A small protein that meets a patch of aliphatic side chains beside an exposed β-strand has two chemical problems to solve. It must cover the nonpolar surface with groups of the right size, and it must supply hydrogen-bond partners for the strand's backbone, all while accommodating the charges around the rim. The site studied here, on a Uma2 family endonuclease from Acidobacteriaceae, posed both problems.

Target sequence: MFPEDRIQVSDTRYRVADICVVKRSTPLETIIRTPPLLCIEILSPEDRMSRTQEKVDDYIQMGVQAVWVIDPRRRRAYVADRSVTLQPAEDVLTLEGTEIRVPVAEIFSELDEMDALG

Starting binder, a 70-residue minibinder: GKKANEIISFAIIQIALKYGKSEEEIEIYEEELAGTKRIRFPLSEDLYIIVEVDYKDSEKIKEKLKKFRQ

Predicted starting complex, target first:
Amino acid sequence: MFPEDRIQVSDTRYRVADICVVKRSTPLETIIRTPPLLCIEILSPEDRMSRTQEKVDDYIQMGVQAVWVIDPRRRRAYVADRSVTLQPAEDVLTLEGTEIRVPVAEIFSELDEMDALG
Amino acid sequence: GKKANEIISFAIIQIALKYGKSEEEIEIYEEELAGTKRIRFPLSEDLYIIVEVDYKDSEKIKEKLKKFRQ
């Protein structure tokens, strides 16, 4: 078993998220059992949306407030929460009840610069 | 690929820190896991951000985070 960012999403299933956001009051857990507020998944070329959707469903079902999916290849972002399935993000990614702001276009600026240099 | 994932991960972190509260000293916590490191640090007064990275990338992330302290 080689978990990289382990979140226990059910009694028997674990998922790995690239980035998580948690409340500072949350207990420190090597295997995360307390639902994060936010899980962020960054797609790689071998990822398929159907498998990504399964991860999103697991996070939401275990209690995660929101999931962001970032597609670097297409330069797009998607959001899901308990009320809606994955939908294209608006111009700015936010998380209700927090001061988090991530303008979607800014996410890709450094990657665009790296591509231009190559 | 992995390079694009690393770039995007750093971009998200840097943007979130830029728009969050920056008055607090950023204290970086590390945890060693099987084959990876988990890096946790304050995003705001109420929030931590957690990133899991390969061992070879952890020093790069720590250096980037230190630059936010200037």

All structures and binding outcomes below were computed, and none came from an assay. In the starting model, the binder's first helix lay across the nonpolar patch, while its third strand paired with the target's backbone at Cys20 and Val22. Each mutant carried several binder substitutions and was compared with the reference, meaning the best design so far. Substitutions were carried forward only when a mutant became the reference.

In the p.Ile8Leu/p.Glu31Leu/p.Ser44Pro mutant, predicted recognition of the target was poorer. Leu8, in the first helix, kept most of isoleucine's packing, trading target Ile70 for Leu111. Leu31, in the first strand, rested against target Thr30 but could no longer hydrogen-bond to it. Pro44, in the second strand, lost serine's backbone bond to target Arg24, although neighboring binder Leu43 picked one up. Proline has no amide hydrogen and restricts the backbone, so it may have suited this strand badly.

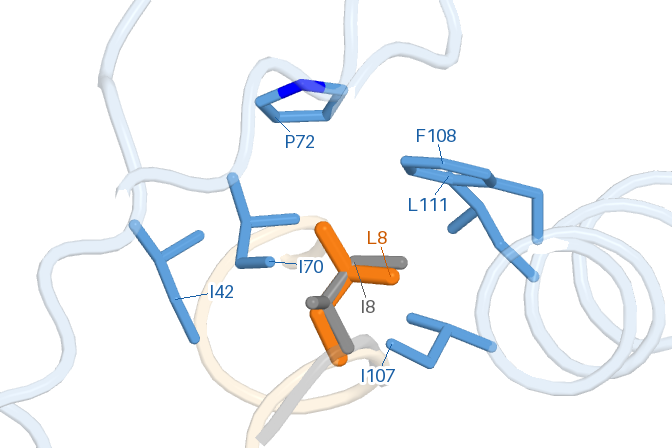
The p.Ile8Leu substitution near target Ile42, Ile70, Ile107 and Leu111, with the old side chain gray, the new one orange and target residues blue. These views use one predicted model apiece and draw its polar contacts as dashes; the text counts only contacts that most of the models share.

Computationally, the binder carrying p.Ile8Arg/p.Glu31Asp/p.Leu43His bound very unfavorably compared with the reference. Ile8 had nestled among target Ile42, Ile70, Pro72, Ile107 and Phe108. Arg8 held only Ile42, hydrogen-bonding to its backbone, and the binder shifted. His43 gave up leucine's packing on target Val21 and only grazed Ile100. Putting polar groups on nonpolar surface probably cost more than the new salt bridge from Asp31 to target Arg6 returned.

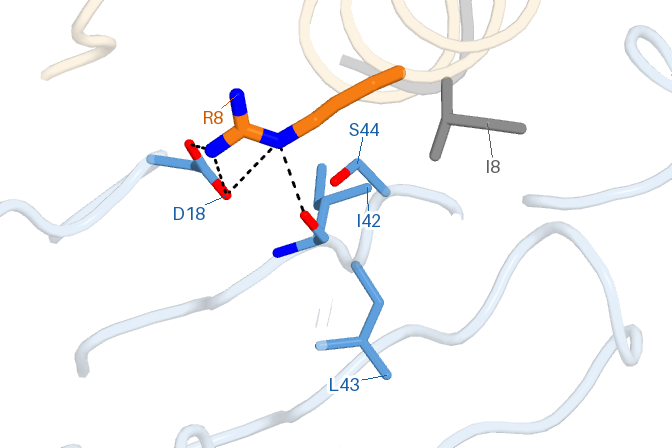
The p.Ile8Arg substitution near target Asp18, Ile42, Leu43 and Ser44, with the old binder laid onto the new pose.

For p.Ala16Asp/p.Leu47Glu/p.Tyr48Glu, predicted binding was far lower. No reliable arrangement of the complex emerged, so only the old contacts can guide us. Binder Ala16 had been near target Val102, Leu47 had covered Val21, Thr98 and Ile100, and Tyr48 had lain on Val22 and Arg24. Carboxylates are expensive to strip of water, which plausibly made these largely nonpolar surroundings unsuitable.

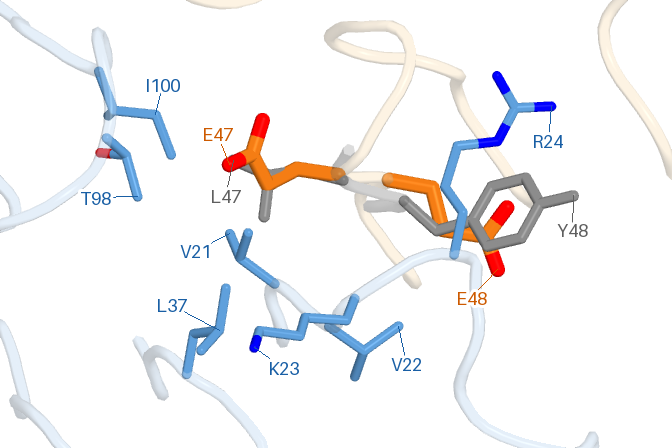
The p.Leu47Glu/p.Tyr48Glu substitutions with target Val21, Val22, Arg24, Thr98 and Ile100.

With p.Tyr19Phe/p.Arg40Lys/p.Leu47Val in place, predicted binding fell steeply. Again the binder could not be placed with confidence, conservative as the changes looked. Phe19, in the first helix, lacked the hydroxyl that had bonded to target Glu106. Lys40 replaced an arginine resting on target Leu28, and Val47 shortened the side chain over Val21 and Ile100. Their effects could not be separated.

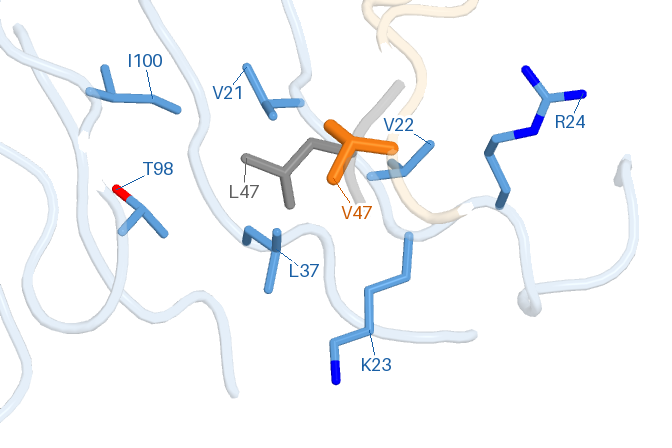
The p.Leu47Val substitution with target Val21, Leu37, Thr98 and Ile100.

The way I see it, p.Tyr19Phe/p.Pro42Tyr/p.Glu45Ala was a large loss for predicted binding. Phe19 still lay against target Arg101 and Pro103, but the hydrogen bond to Glu106 vanished, as did binder Lys18's salt bridge to that glutamate. Tyr42 touched target Arg24 as proline had, while Ala45 lost a backbone bond to it. Both Phe19 mutants had now fared very badly, suggesting, without isolating, a role for the hydroxyl.

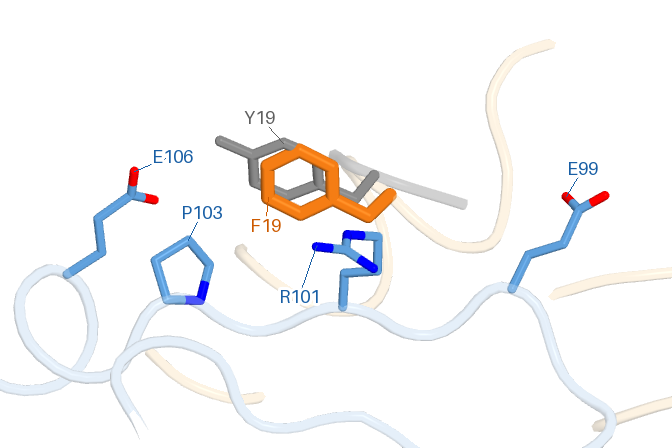
The p.Tyr19Phe substitution near target Arg101, Pro103 and Glu106.

Owing to p.Ile8Thr/p.Arg38Glu/p.Leu47Lys, the modelled complex weakened greatly. The smaller, polar Thr8 touched target Ile42 and Pro72 but no longer reached Ile70, Ile107 or Phe108. Binder Arg38 had hydrogen-bonded to the backbone of target Glu29 and Thr30, whereas Glu38, a carboxylate unable to donate such bonds, made no lasting contact. Lys47 lay along target Val21, Leu37 and Thr98 but left Ile100. Any of these losses could have contributed.

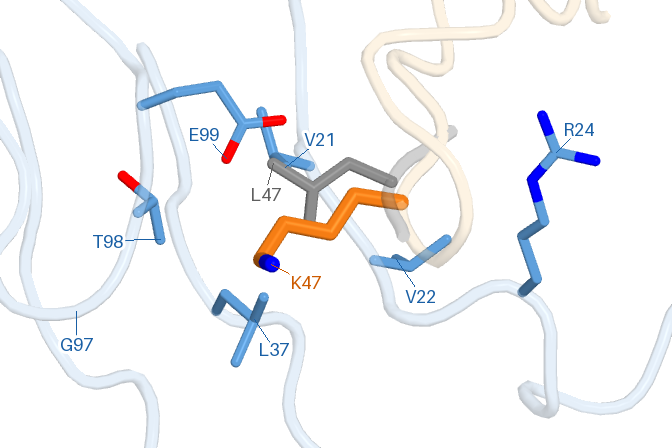
The p.Leu47Lys substitution near target Val21, Leu37 and Thr98.

In the p.Ser9Ile/p.Ala11Lys/p.Ala16Met mutant, predicted recognition of the target was better. All three substitutions enlarged small side chains on the first helix. Ile9 packed against target Ile19 and Ile42, which serine had only brushed. Lys11 kept alanine's contact with target Ile107 and added Glu106, and Met16 reached Ile100. Some neighboring contacts lapsed, but wider coverage of the nonpolar patch probably outweighed them. This mutant became the reference, with the credit belonging to the set.

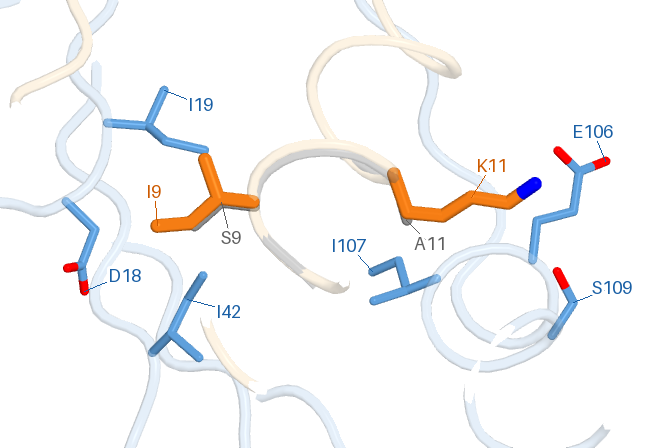
The p.Ser9Ile/p.Ala11Lys substitutions near target Ile19, Ile42, Glu106 and Ile107.

Computationally, the binder carrying p.Ile12Thr/p.Glu24Arg/p.Lys37Arg bound comparably to the new reference. Thr12 kept target Ile19 but lost Ile40 and Ile107. In a binder loop, the change at position 24 turned a salt bridge with target Arg24 into a meeting of like charges, and position 37 stayed out of contact. One might have expected a penalty. Perhaps new packing by binder Ile13 on target Ile19, and by Met16 on Ile40, compensated.

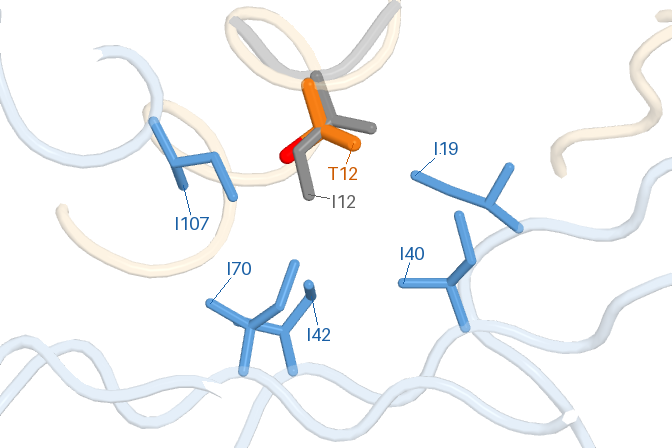
The p.Ile12Thr substitution near target Ile19, Ile40 and Ile107.

For p.Glu25Lys/p.Leu47Phe/p.Tyr48Asn, predicted binding was steady. Binder position 25 did not engage the target with either charge. Phe47 stayed on target Val21, Lys23 and Thr98, exchanging Ile100 for Leu37. Asn48 lost the ring's packing on target Val22 but preserved the backbone bond to it. Strand pairing uses main-chain atoms, which may explain why the ring was dispensable.

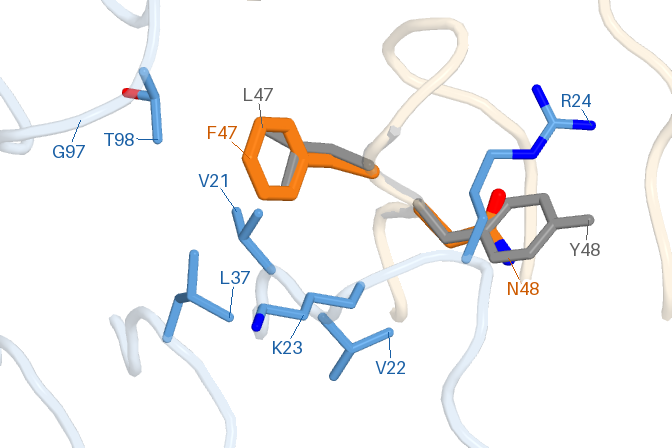
The p.Leu47Phe/p.Tyr48Asn substitutions near target Val21, Val22, Arg24 and Leu37.

With p.Glu31Tyr/p.Asp46Trp/p.Tyr48Val in place, predicted binding fell. Tyr31 replaced the hydrogen bond to target Thr30 with packing, and bonded to the backbone of Asp5. Trp46 and Val48 kept their backbone bonds to target Arg24 and Val22. Elsewhere, binder Tyr19 slipped off target Pro103, and binder Arg38 approached the like charge of target Arg6. The contacts identified no clear culprit.

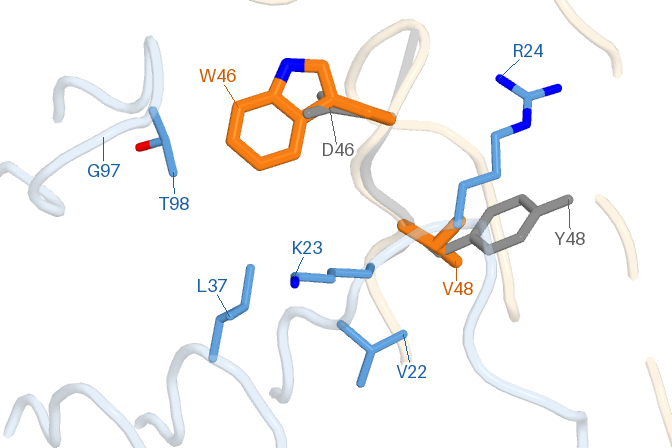
The p.Asp46Trp/p.Tyr48Val substitutions near target Val22, Lys23 and Arg24.

The way I see it, p.Thr36Val/p.Leu47Ala/p.Tyr48Met was a non-event for predicted binding. Val36, in the second strand, lost threonine's hydrogen bond to target Asp5, while Met48 reproduced tyrosine's contacts. Ala47 retained hardly any of leucine's packing. Bulk at position 47 therefore seemed unnecessary here, which cautions against blaming the earlier Val47 result on size alone.

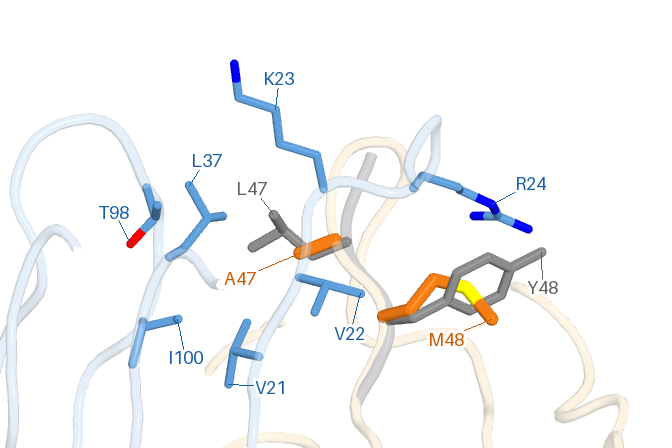
The p.Leu47Ala/p.Tyr48Met substitutions near target Val21, Val22, Arg24 and Ile100.

Owing to p.Ile9Leu/p.Leu43Ile/p.Glu52Val, the modelled complex grew neither stronger nor weaker. Leu9 still covered target Ile19 and Ile42, and Ile43 still met Ile100, as one would expect when exchanging similar hydrocarbons. Val52, in the third strand, removed a carboxylate from beside target Asp5 and touched Val16 instead. Relieving that repulsion brought no evident net benefit.

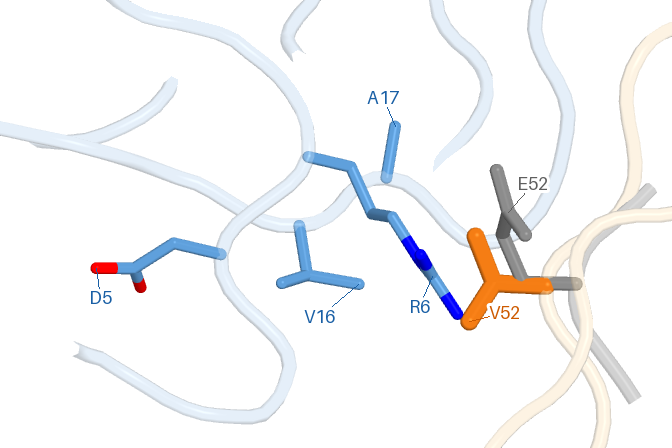
The p.Glu52Val substitution near target Asp5, Arg6 and Val16.

In the p.Ala4Tyr/p.Ile12Gln/p.Glu24Thr mutant, predicted recognition of the target was much poorer. The binder moved, and Tyr4 found no stable partner where alanine had skimmed target Leu111. Gln12 abandoned target Ile40 and Ile107 and scarcely met Ile19. Thr24 lost the salt bridge to target Arg24, though an earlier mutant had tolerated that loss. The bulky ring or the long polar side chain seemed likelier causes, glutamine perhaps fitting where the compact threonine had fitted less well than threonine did.

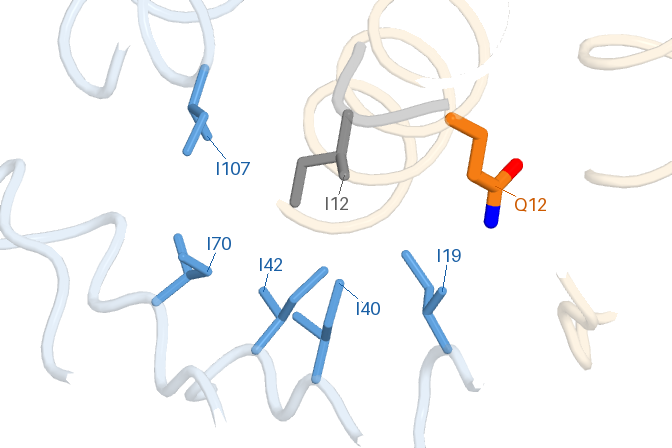
The p.Ile12Gln substitution near target Ile19, Ile40 and Ile107.

Computationally, the binder carrying p.Leu33Val/p.Pro42Ile/p.Tyr48Ile bound unfavorably compared with the reference. Val33, in the first strand, lost leucine's contact with target Asp5. Ile42 gained packing on target Arg24, but binder Ser44 lost its backbone bond there. Ile48 kept tyrosine's contacts. Both mutants with a β-branched residue at 48 had now done worse, although the contacts offered no reason and other substitutions accompanied each.

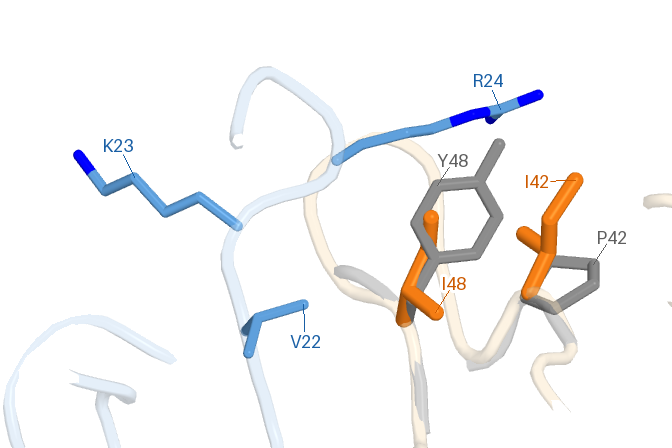
The p.Pro42Ile/p.Tyr48Ile substitutions near target Val22, Lys23 and Arg24.

For p.Leu33Gln/p.Thr36Ile/p.Leu43Asp, predicted binding was lower. Gln33 and Ile36 both let go of target Asp5, and Asp43 made only glancing contact with Ile100, where leucine had packed. With isoleucine tolerated at 43, and histidine and aspartate both found in weaker mutants, this position appeared to prefer a hydrocarbon.

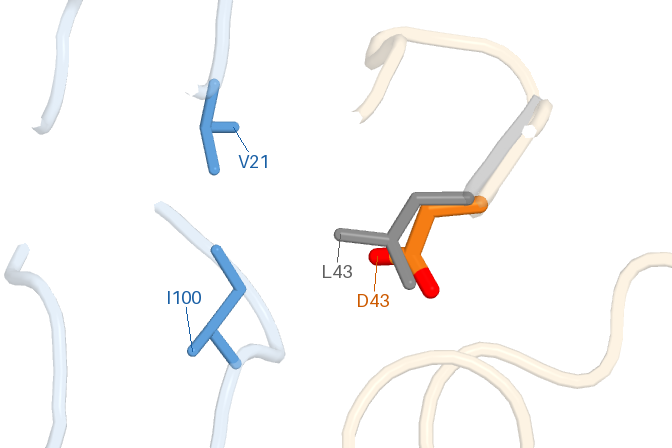
The p.Leu43Asp substitution near target Val21 and Ile100.

With p.Ile15Ala/p.Ala34Gly/p.Tyr48Asn in place, predicted binding rose. Ala15 kept target Val102 but relinquished Glu106 and Ile107, while binder Met16 gained target Trp68 and Tyr19 packed against Glu106. A smaller side chain may have let the helix settle better. Gly34 only skirted the target, but its flexibility may have helped adjacent Leu33 form a backbone bond to target Arg6. Asn48 again preserved the strand pairing, and its earlier presence in a neutral mutant hinted that its companions mattered. This mutant became the reference.

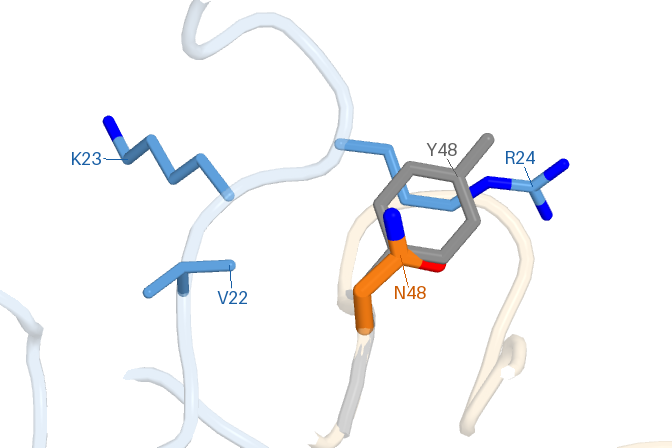
The p.Tyr48Asn substitution near target Val22, Lys23 and Arg24.

The way I see it, p.Glu31Leu/p.Ser44Asn/p.Lys64Arg made no real difference to predicted binding. Leu31 traded the hydrogen bond to target Thr30 for packing along Leu28, Glu29 and Thr30. Asn44 kept the backbone bond to target Arg24. Arg64, in the second helix, formed a new salt bridge with target Glu110, while Leu33 lost its bond to Arg6. The tolerance of Leu31 here shifted suspicion in the first mutant toward Pro44 or Leu8.

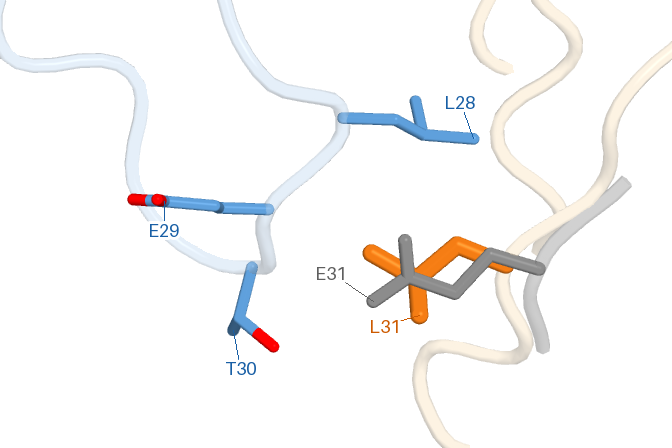
The p.Glu31Leu substitution near target Leu28, Glu29 and Thr30.

Owing to p.Ala4Val/p.Ile50Glu/p.Glu52Asn, the modelled complex weakened. Val4 added target Leu111 to alanine's contact with Pro72. Glu50 maintained the backbone pairing with target Cys20 but laid a charged side chain against Val22. In this reference, binder Glu52 had formed a salt bridge with target Arg6, and Asn52 lost it despite bonding to the backbone of Ala17. Either the misplaced charge or the missing one could have been responsible.

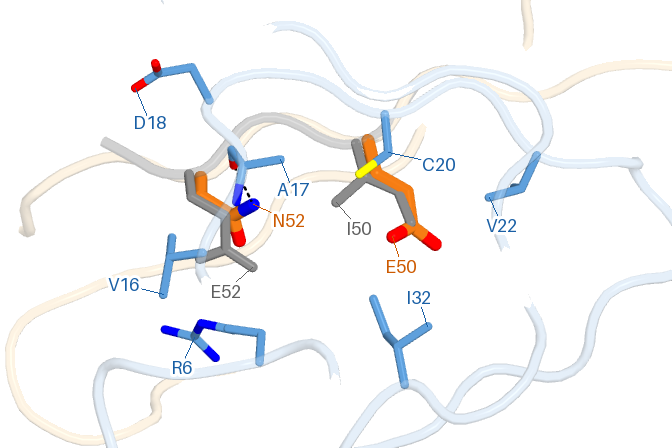
The p.Ile50Glu/p.Glu52Asn substitutions near target Arg6, Ala17, Cys20 and Val22.

The best design overall therefore carried p.Ser9Ile/p.Ala11Lys/p.Ile15Ala/p.Ala16Met/p.Ala34Gly/p.Tyr48Asn. It was predicted to bind far better than the starting binder, and its interface was modelled with confidence.

Final binder: GKKANEIIIFKIIQAMLKYGKSEEEIEIYEEELGGTKRIRFPLSEDLNIIVEVDYKDSEKIKEKLKKFRQ

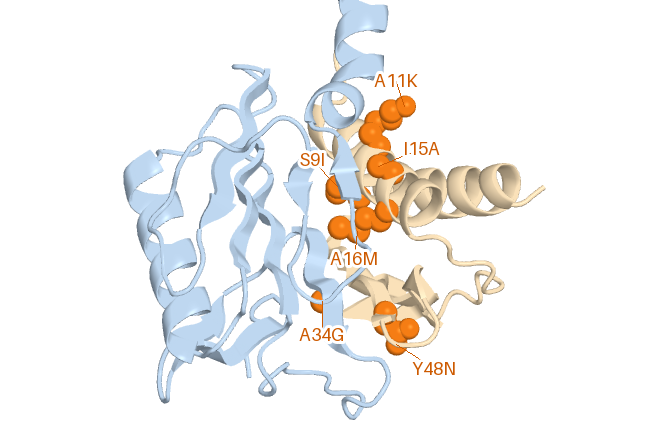
The whole final complex, with the target pale blue, the binder pale orange and side chains that differ from the start as orange spheres.

What did this target want? The predictions favored a nonpolar helical face, with binder Ile8, Ile9, Ile12 and Met16 covering the patch formed by target Ile19, Ile40, Ile42, Ile100, Ile107 and Phe108. They also favored tyrosine at binder position 19, bonded to target Glu106, and the best design kept alanine at 4 and 15. On the sheet, they favored backbone pairing from binder positions 46, 48, 50 and 52 to target Arg24, Val22, Cys20 and Asp18. Aliphatic side chains suited binder positions 43 and 50, whereas 47 accepted leucine, phenylalanine or alanine, and 48 accepted asparagine, tyrosine or methionine. At the rim, the best design retained Arg38 against the target's Glu29–Thr30 backbone and Glu52 against Arg6.

The predictions argued against polar or charged groups at binder positions 8 and 43, glutamine at 12, charges at 16, 47 and 50, loss of the Tyr19 hydroxyl, proline at 44 and β-branching at 48. Because every substitution was tested in company, each of these preferences remained an inference.